Designing a nanobody against a bacterial 2Fe-2S ferredoxin

The site on this ferredoxin mixes nonpolar side chains on short strands with acidic groups and exposed loop backbone. A binder has to cover the greasy parts without stranding the polar ones, which give up water when buried and need new partners.

Target sequence: MPQLIILPHEELCPEGVVIEVEKGISVCNALLANDIEIEHACEMSNACTTCHIYVREGFDSIAESDETEDDLLDKAWGLDPDSRLSCQAIVDNADLVIEIPKYTINQVSENH

Starting nanobody: EVQLVESGGGLVQAGGSLRLSCVASGIDFSEIVMAWYRQPPGNERDWVATISGDRGYYADSVKGRFTVSRDNAKNTLYLQMNSLEPEDTATYYCWDVRNRIWGQGTLVTVSS

This is the structural model for those sequences.
């Protein structure tokens, strides 16, 4: 089973954690199932940025982001090249190293 | 059974360097996720650094001064600490993120 290595986050998992997950689950659902309560304000509908994560390792194993996700990510706090929305990042064959951002910005209006 | 034994702590003057070691037994070191934490006197335990595979991740307070590394042949995790400051005074613990096991700690005292 692939593993998610969650880097320490002061509020959500200060000691870090390694989670074994089944292929096909989103990173967001895997975090929530393991009591890491990442924000998901749009209920994983690919319409906000509150589930923003960084995929520090294993990034290329995840299916590429679509245009909707890319447009949302452009508005995320702390965007960098490793950024994905965790609700859209589906676990495949590779282990992932995940960093949860220190802050999020709720994008209640997606008008450009 | 997994055991972690830290060493290399001691008294050092500000600006000095120390290298901490954490020898692990009872684990497959090739797939480890290990971390360093520190507990200043009278304070909570704070994250310092995490290593996954060959890549290190650092708290902002130590980035650029501390380097985490490992030697798989010796089952040993290292923390190289440079440019030490009195605020780095703490008991340093290694942490096995997967097995959730702490070492006994090694005291580092940085004098001004």
């Amino acid at each position: 089973m692939p593993q998610l290595i969650i880097l320490p986050h002061e509020e959500l998992c200060p000691e870090g954690v390694v989670i074994e997950v089944e292929k096909g689950i989103s990173v967001c659902n895997a975090l929530l199932a393991n009591d890491i309560e990442i924000e998901h304000a749009c209920e994983m509908s690919n319409a906000c940025t509150t589930c923003h994560i960084y995929v520090r390792e294993g990034f290329d194993s995840i299916a590429e982001s679509d245009e909707t996700e890319d447009d949302l990510l452009d508005k995320a706090w702390g965007l960098d090249p490793d950024s994905r929305l965790s609700c859209q990042a589906i676990v495949d064959n590779a282990d992932l190293v995940i960093e949860i951002p220190k802050y999020t910005i709720n994008q209640v209006s997606e008008n450009h | 059974e997994v055991q972690l034994v830290e060493s290399g702590g001691g008294l050092v003057q500000a600006g000095g360097s120390l290298r901490l070691s954490c020898v692990a037994s009872g684990i497959d070191f090739s797939e480890i996720v290990m971390a360093w934490y520190r507990q200043p006197p009278g304070n909570e335990r704070d994250w310092v650094a995490t290593i996954s595979g060959d890549r290190g991740y650092y708290a902002d307070s130590v980035k650029g001064r501390f380097t985490v590394s490992r030697d798989n042949a010796k089952n040993t995790l290292y923390l190289q600490m440079n440019s030490l400051e009195p605020e780095d005074t703490a008991t340093y613990y290694c942490w096995d993120v997967r097995n959730r096991i702490w070492g006994q700690g090694t005291l580092v005292t940085v004098s001004s």

All structures and binding outcomes here come from computation, and none has been measured. Numbering runs sequentially along each chain, not by an antibody scheme. Each round alters the reference, meaning the best design so far.

1. How does p.Ser52Tyr/p.Arg98Asn fare against the starting nanobody? It is predicted to bind better. In CDR2, Ser52 only grazes target Ile5 and Val97, whereas the larger tyrosine rests against both and hydrogen-bonds to target Asp95. In CDR3, Asn98 keeps the contact with target Val18 but loses arginine's hydrogen bond to target Gln3. The added packing may help, but this round cannot separate the substitutions. Both enter the reference.

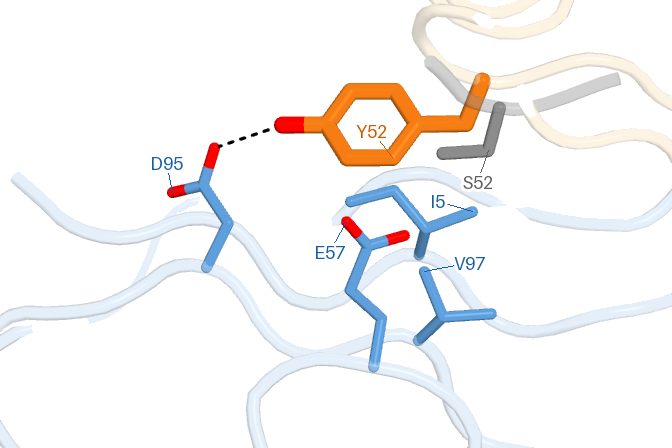
Close-up of p.Ser52Tyr with target Ile5, Glu57, Asp95 and Val97, showing the old side chain in gray, the new in orange and target residues in blue. Throughout, dashed lines are the polar contacts of just the one model drawn; the description keeps to bonds found in a majority of the models.

2. Does p.Gly53Arg cost anything in binding? No, the model predicts a gain. This CDR2 glycine has no lasting contact with the target, while arginine just reaches target Asp95. Attraction between opposite charges is a plausible reason, though so light a touch is thin evidence. Arg53 is carried forward.

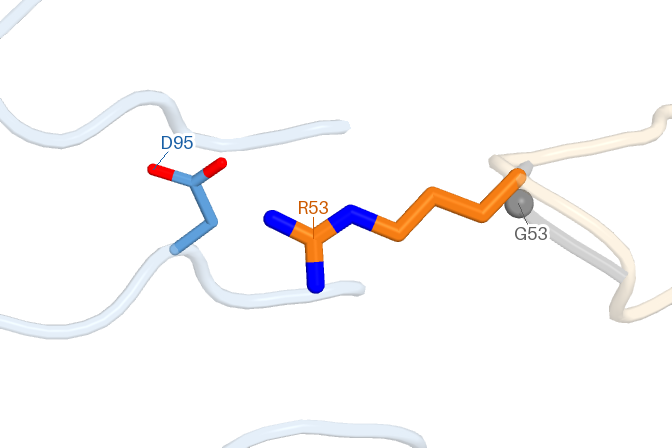
Close-up of p.Gly53Arg with target Asp95.

3. Does p.Met34Leu compromise binding? No, it is predicted to roughly match the reference. Neither side chain at this CDR1 position engages the target, and one hydrophobic residue replaces another of similar size. The reference keeps Met34.

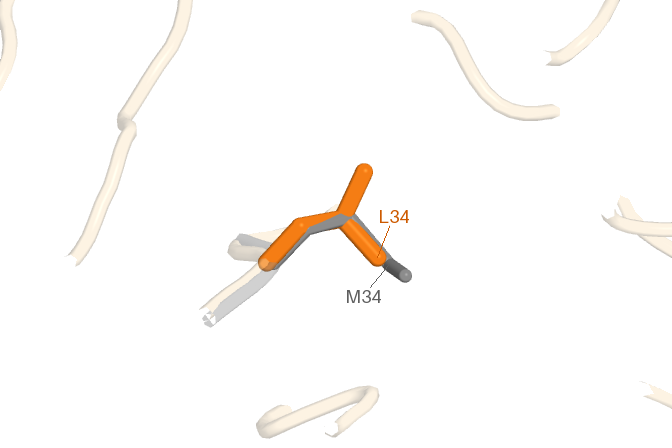
Close-up of p.Met34Leu, with no target residue near enough to draw.

4. Is p.Asn98Arg likely to be harmful? No, it is predicted to be about neutral. The restored arginine still touches target Val18, regains the hydrogen bond to target Gln3 and adds a salt bridge to target Glu20. These extra bonds bring no clear benefit, perhaps because water competes well for such polar groups. Asn98 stays.

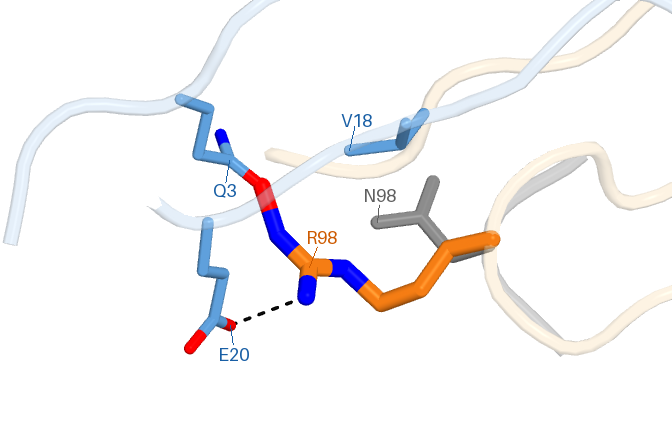
Close-up of p.Asn98Arg with target Gln3, Val18 and Glu20.

5. Does p.Thr50Tyr/p.Arg53Tyr make this a better binder? No, a far worse one, by prediction. In CDR2, Thr50 lies against target Leu7. Tyr50 also reaches target Pro8 and Gly16 and hydrogen-bonds to the backbone of Glu15 and Gly16, while Tyr53 loses the light touch on target Asp95. The ring at 50 may crowd the interface, or the lost charge at 53 may matter, but the contacts do not settle it. Neither substitution is kept.

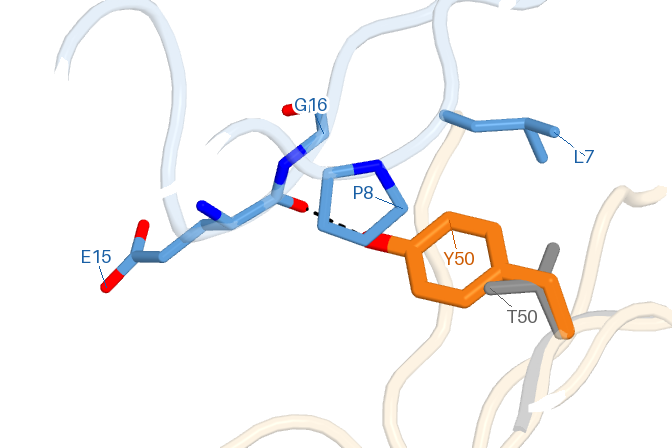
Close-up of p.Thr50Tyr with target Leu7, Pro8, Glu15 and Gly16.

6. How does p.Tyr57Arg compare with the reference? Its predicted binding is far worse. The binder's Tyr57, in CDR2, nestles against target Leu7, Arg56 and Val97 and hydrogen-bonds to target Glu57. With arginine, the model cannot place the nanobody reliably, so its new contacts are unknown. A flexible, charged chain probably cannot stand in for a flat ring on this partly nonpolar patch. Tyr57 stays.

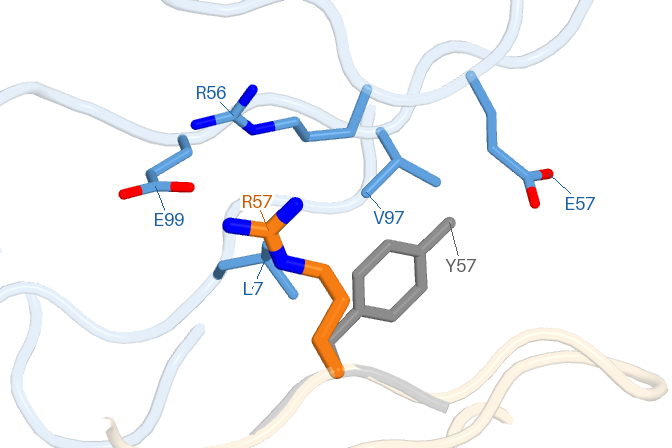
Close-up of p.Tyr57Arg, laid onto the earlier design's pose, with target Leu7, Arg56, Glu57, Val97 and Glu99.

7. Is there a binding cost to p.Tyr57Leu? Yes, a large loss is predicted. Leucine keeps the contacts with target Leu7 and Val97 but gives up the one with Arg56 and the hydrogen bond to Glu57. Hydrophobicity alone seems insufficient without tyrosine's reach and hydroxyl. The reference is unchanged.

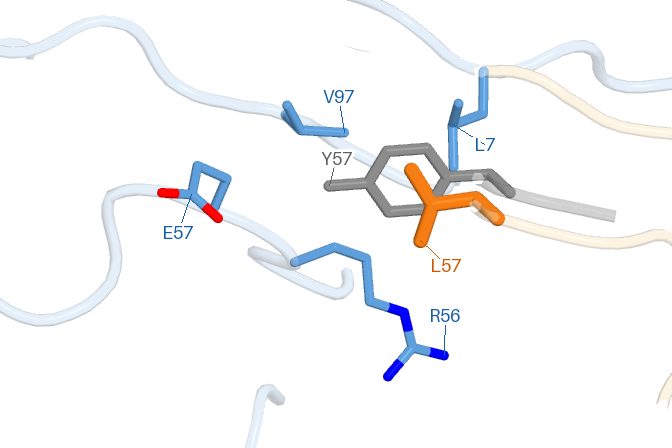
Close-up of p.Tyr57Leu with target Leu7, Arg56, Glu57 and Val97.

8. Does p.Arg55Gln weaken binding relative to the reference? No, the two are about level in the prediction. In the reference, this CDR2 arginine only brushes target Arg56 and Glu57, and glutamine settles against Glu57. A positive charge appears dispensable here, but with nothing gained, Arg55 remains.

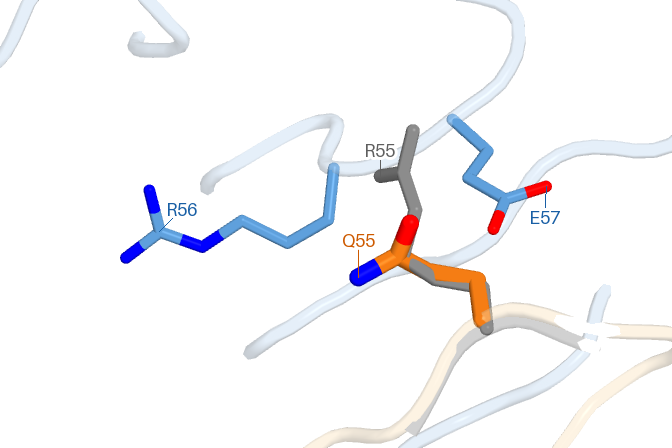
Close-up of p.Arg55Gln with target Arg56 and Glu57.

9. Is p.Tyr57Arg/p.Arg100Tyr likely to harm binding? Yes, the predicted harm is large. Besides removing the binder's Tyr57 ring, it takes away a CDR3 arginine that forms a salt bridge with target Glu15 and a hydrogen bond to the backbone of target Gly16. No dependable binding geometry emerges. Since p.Tyr57Arg does comparable damage alone, the effect of Tyr100 cannot be read here. Both are dropped.

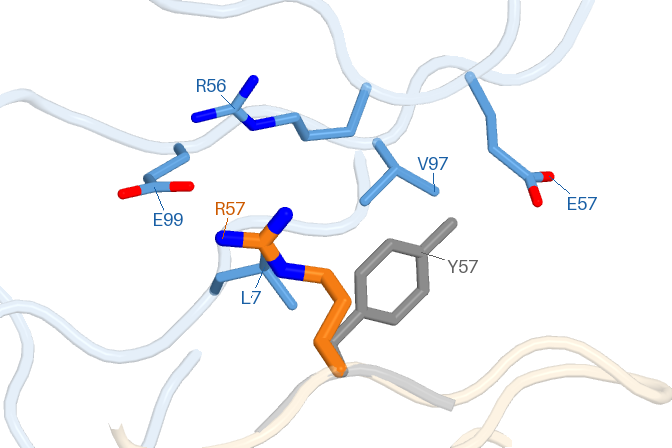
Close-up of p.Tyr57Arg from this pair, laid onto the earlier design's pose, with target Leu7, Arg56, Glu57, Val97 and Glu99.

10. Does p.Tyr52Ala improve the binder? No, its predicted binding is much the same. Alanine still touches target Ile5 but loses the hydrogen bond to target Asp95, while the binder's Arg55 gains one to the backbone of target Arg56, which may compensate. So each residue introduced in round 1 can be replaced singly at little cost, leaving the source of that gain unresolved. Tyr52 is retained.

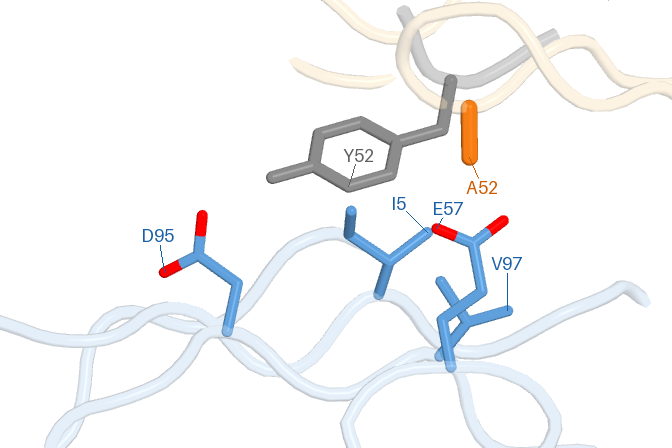
Close-up of p.Tyr52Ala with target Ile5, Glu57, Asp95 and Val97.

11. How does p.Tyr57Ser fare against the reference? It fares far worse in the model, which finds no trustworthy arrangement of the complex. Serine has a hydroxyl, but is presumably too short to cover target Leu7 and Val97 or to reach target Glu57 as tyrosine does. Tyr57 stays.

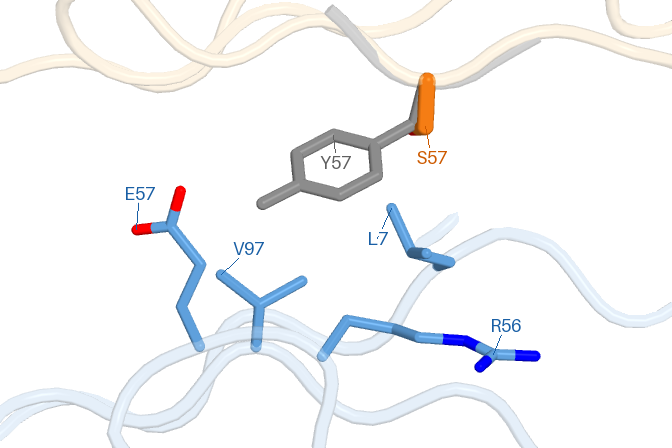
Close-up of p.Tyr57Ser, laid onto the earlier design's pose, with target Leu7, Arg56, Glu57 and Val97.

12. Does p.Ile32Ala/p.Met34Leu cost any binding? No, binding is predicted to improve. Neither CDR1 position holds a contact with the target before or after, so contacts do not explain the gain. Because p.Met34Leu alone is neutral, the benefit likely comes from Ala32 or from the combination, perhaps through the loop's shape around the binder's Val33, which meets target Ile5 and Val18. Both join the reference.

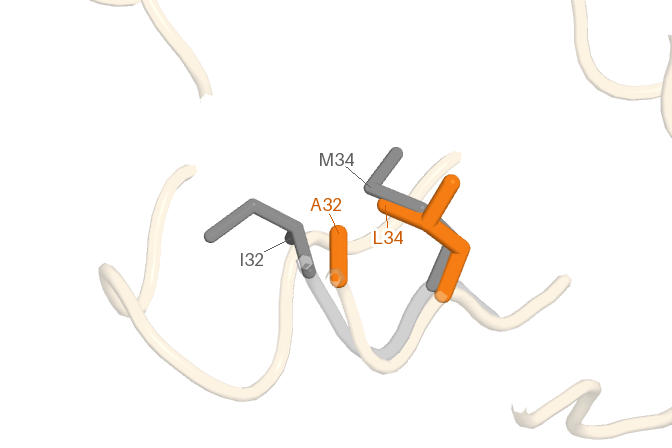
Close-up of p.Ile32Ala/p.Met34Leu, with no target residue near enough to draw.

13. Does p.Tyr57Glu/p.Val97Ile compromise binding? Yes, severely, according to the prediction. In the reference, the binder's Val97, in CDR3, lies along target Gly16, Val17 and Val18, while the variant cannot be placed with any certainty. Glutamate removes the binder's Tyr57 ring and would put a negative charge near target Glu57. That is a likely culprit, though isoleucine may contribute. Neither is kept.

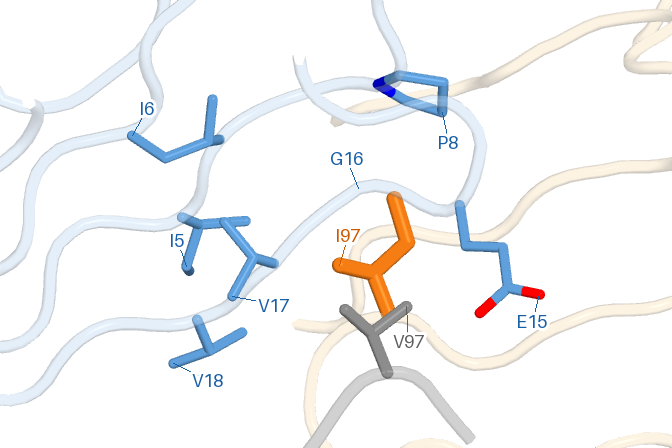
Close-up of p.Val97Ile from this pair, with target Ile5, Pro8, Glu15, Gly16, Val17 and Val18.

14. Is p.Thr50Leu/p.Tyr57Leu likely to be harmful? Yes, predicted binding falls. Leu50 touches target Leu7, as threonine does. Leu57 meets target Leu7 and Arg56 but loses target Val97 and Glu57, hydrogen bond included, while the binder's Tyr52 gains contact with target Asp95. The drop is milder than in round 7, but the reference has since changed, so Leu50 cannot be credited. The pair is discarded.

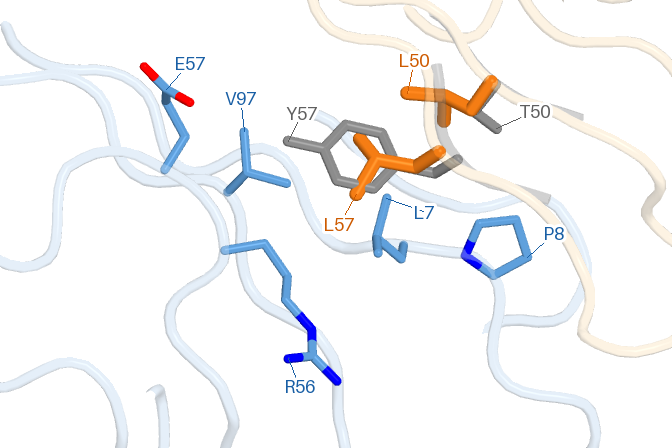
Close-up of p.Thr50Leu/p.Tyr57Leu with target Leu7, Pro8, Arg56, Glu57 and Val97.

15. Does p.Arg100Ile make a better binder? No, the model predicts a far worse one. Arginine's salt bridge to target Glu15 and hydrogen bond to the backbone of target Gly16 both vanish, and isoleucine finds no lasting contact. A short hydrocarbon side chain offers neither charge nor hydrogen-bond donors, which this acidic loop appears to need. Arg100 stays.

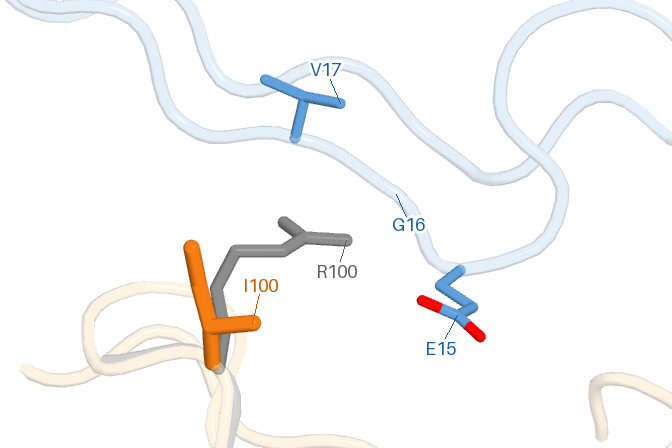
Close-up of p.Arg100Ile with target Glu15, Gly16 and Val17.

16. How does p.Val97Ile compare with the reference? It is predicted to bind less well. Isoleucine keeps the contacts with target Val17 and Val18 but loses the one with Gly16. Its extra carbon may disturb a close fit against the strand. The binder keeps Val97.

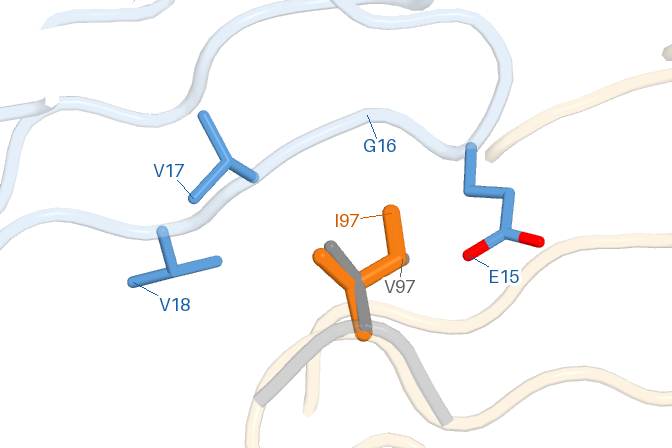
Close-up of p.Val97Ile with target Glu15, Gly16, Val17 and Val18.

The best design overall comes from round 12 and carries p.Ile32Ala/p.Met34Leu/p.Ser52Tyr/p.Gly53Arg/p.Arg98Asn. It is predicted to bind far better than the start, with a confidently modelled interface in which its Arg53 and Arg55 form salt bridges with target Asp95 and Glu57, respectively.

Final nanobody: EVQLVESGGGLVQAGGSLRLSCVASGIDFSEAVLAWYRQPPGNERDWVATIYRDRGYYADSVKGRFTVSRDNAKNTLYLQMNSLEPEDTATYYCWDVNNRIWGQGTLVTVSS

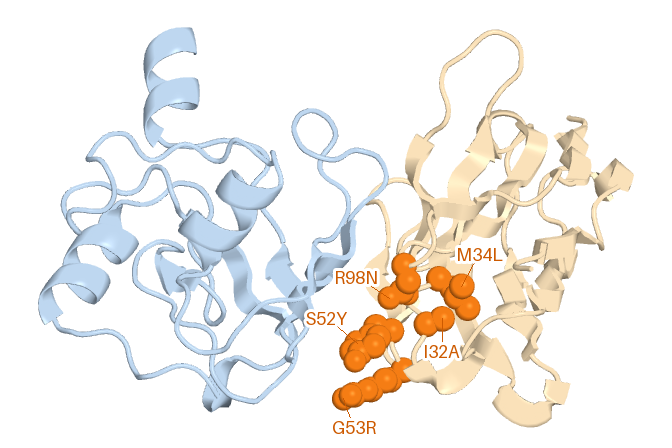
The whole final complex, with the target in pale blue, the binder in pale orange and side chains that differ from the start as orange spheres.

What does this target want from a binder? The predictions most strongly favor tyrosine at binder position 57, covering target Leu7, Arg56 and Val97 while bonding to Glu57, and arginine at 100, engaging the target's Glu15–Gly16 loop. The binder's framework residues Tyr37 and Trp102, with Trp95 in CDR3, also surround target Glu15, and its Trp47 meets target Pro8, although these are never varied. The predictions further favor valine at binder position 97, arginine at 53 near target Asp95, and Ala32 together with Leu34. Binder positions 52, 55 and 98 tolerate the alternatives tried.

The changes they disfavor in the binder are replacing the Tyr57 ring, removing the charge at 100, enlarging Val97 and placing tyrosines at both 50 and 53. Extra contacts alone do not guarantee better predicted binding.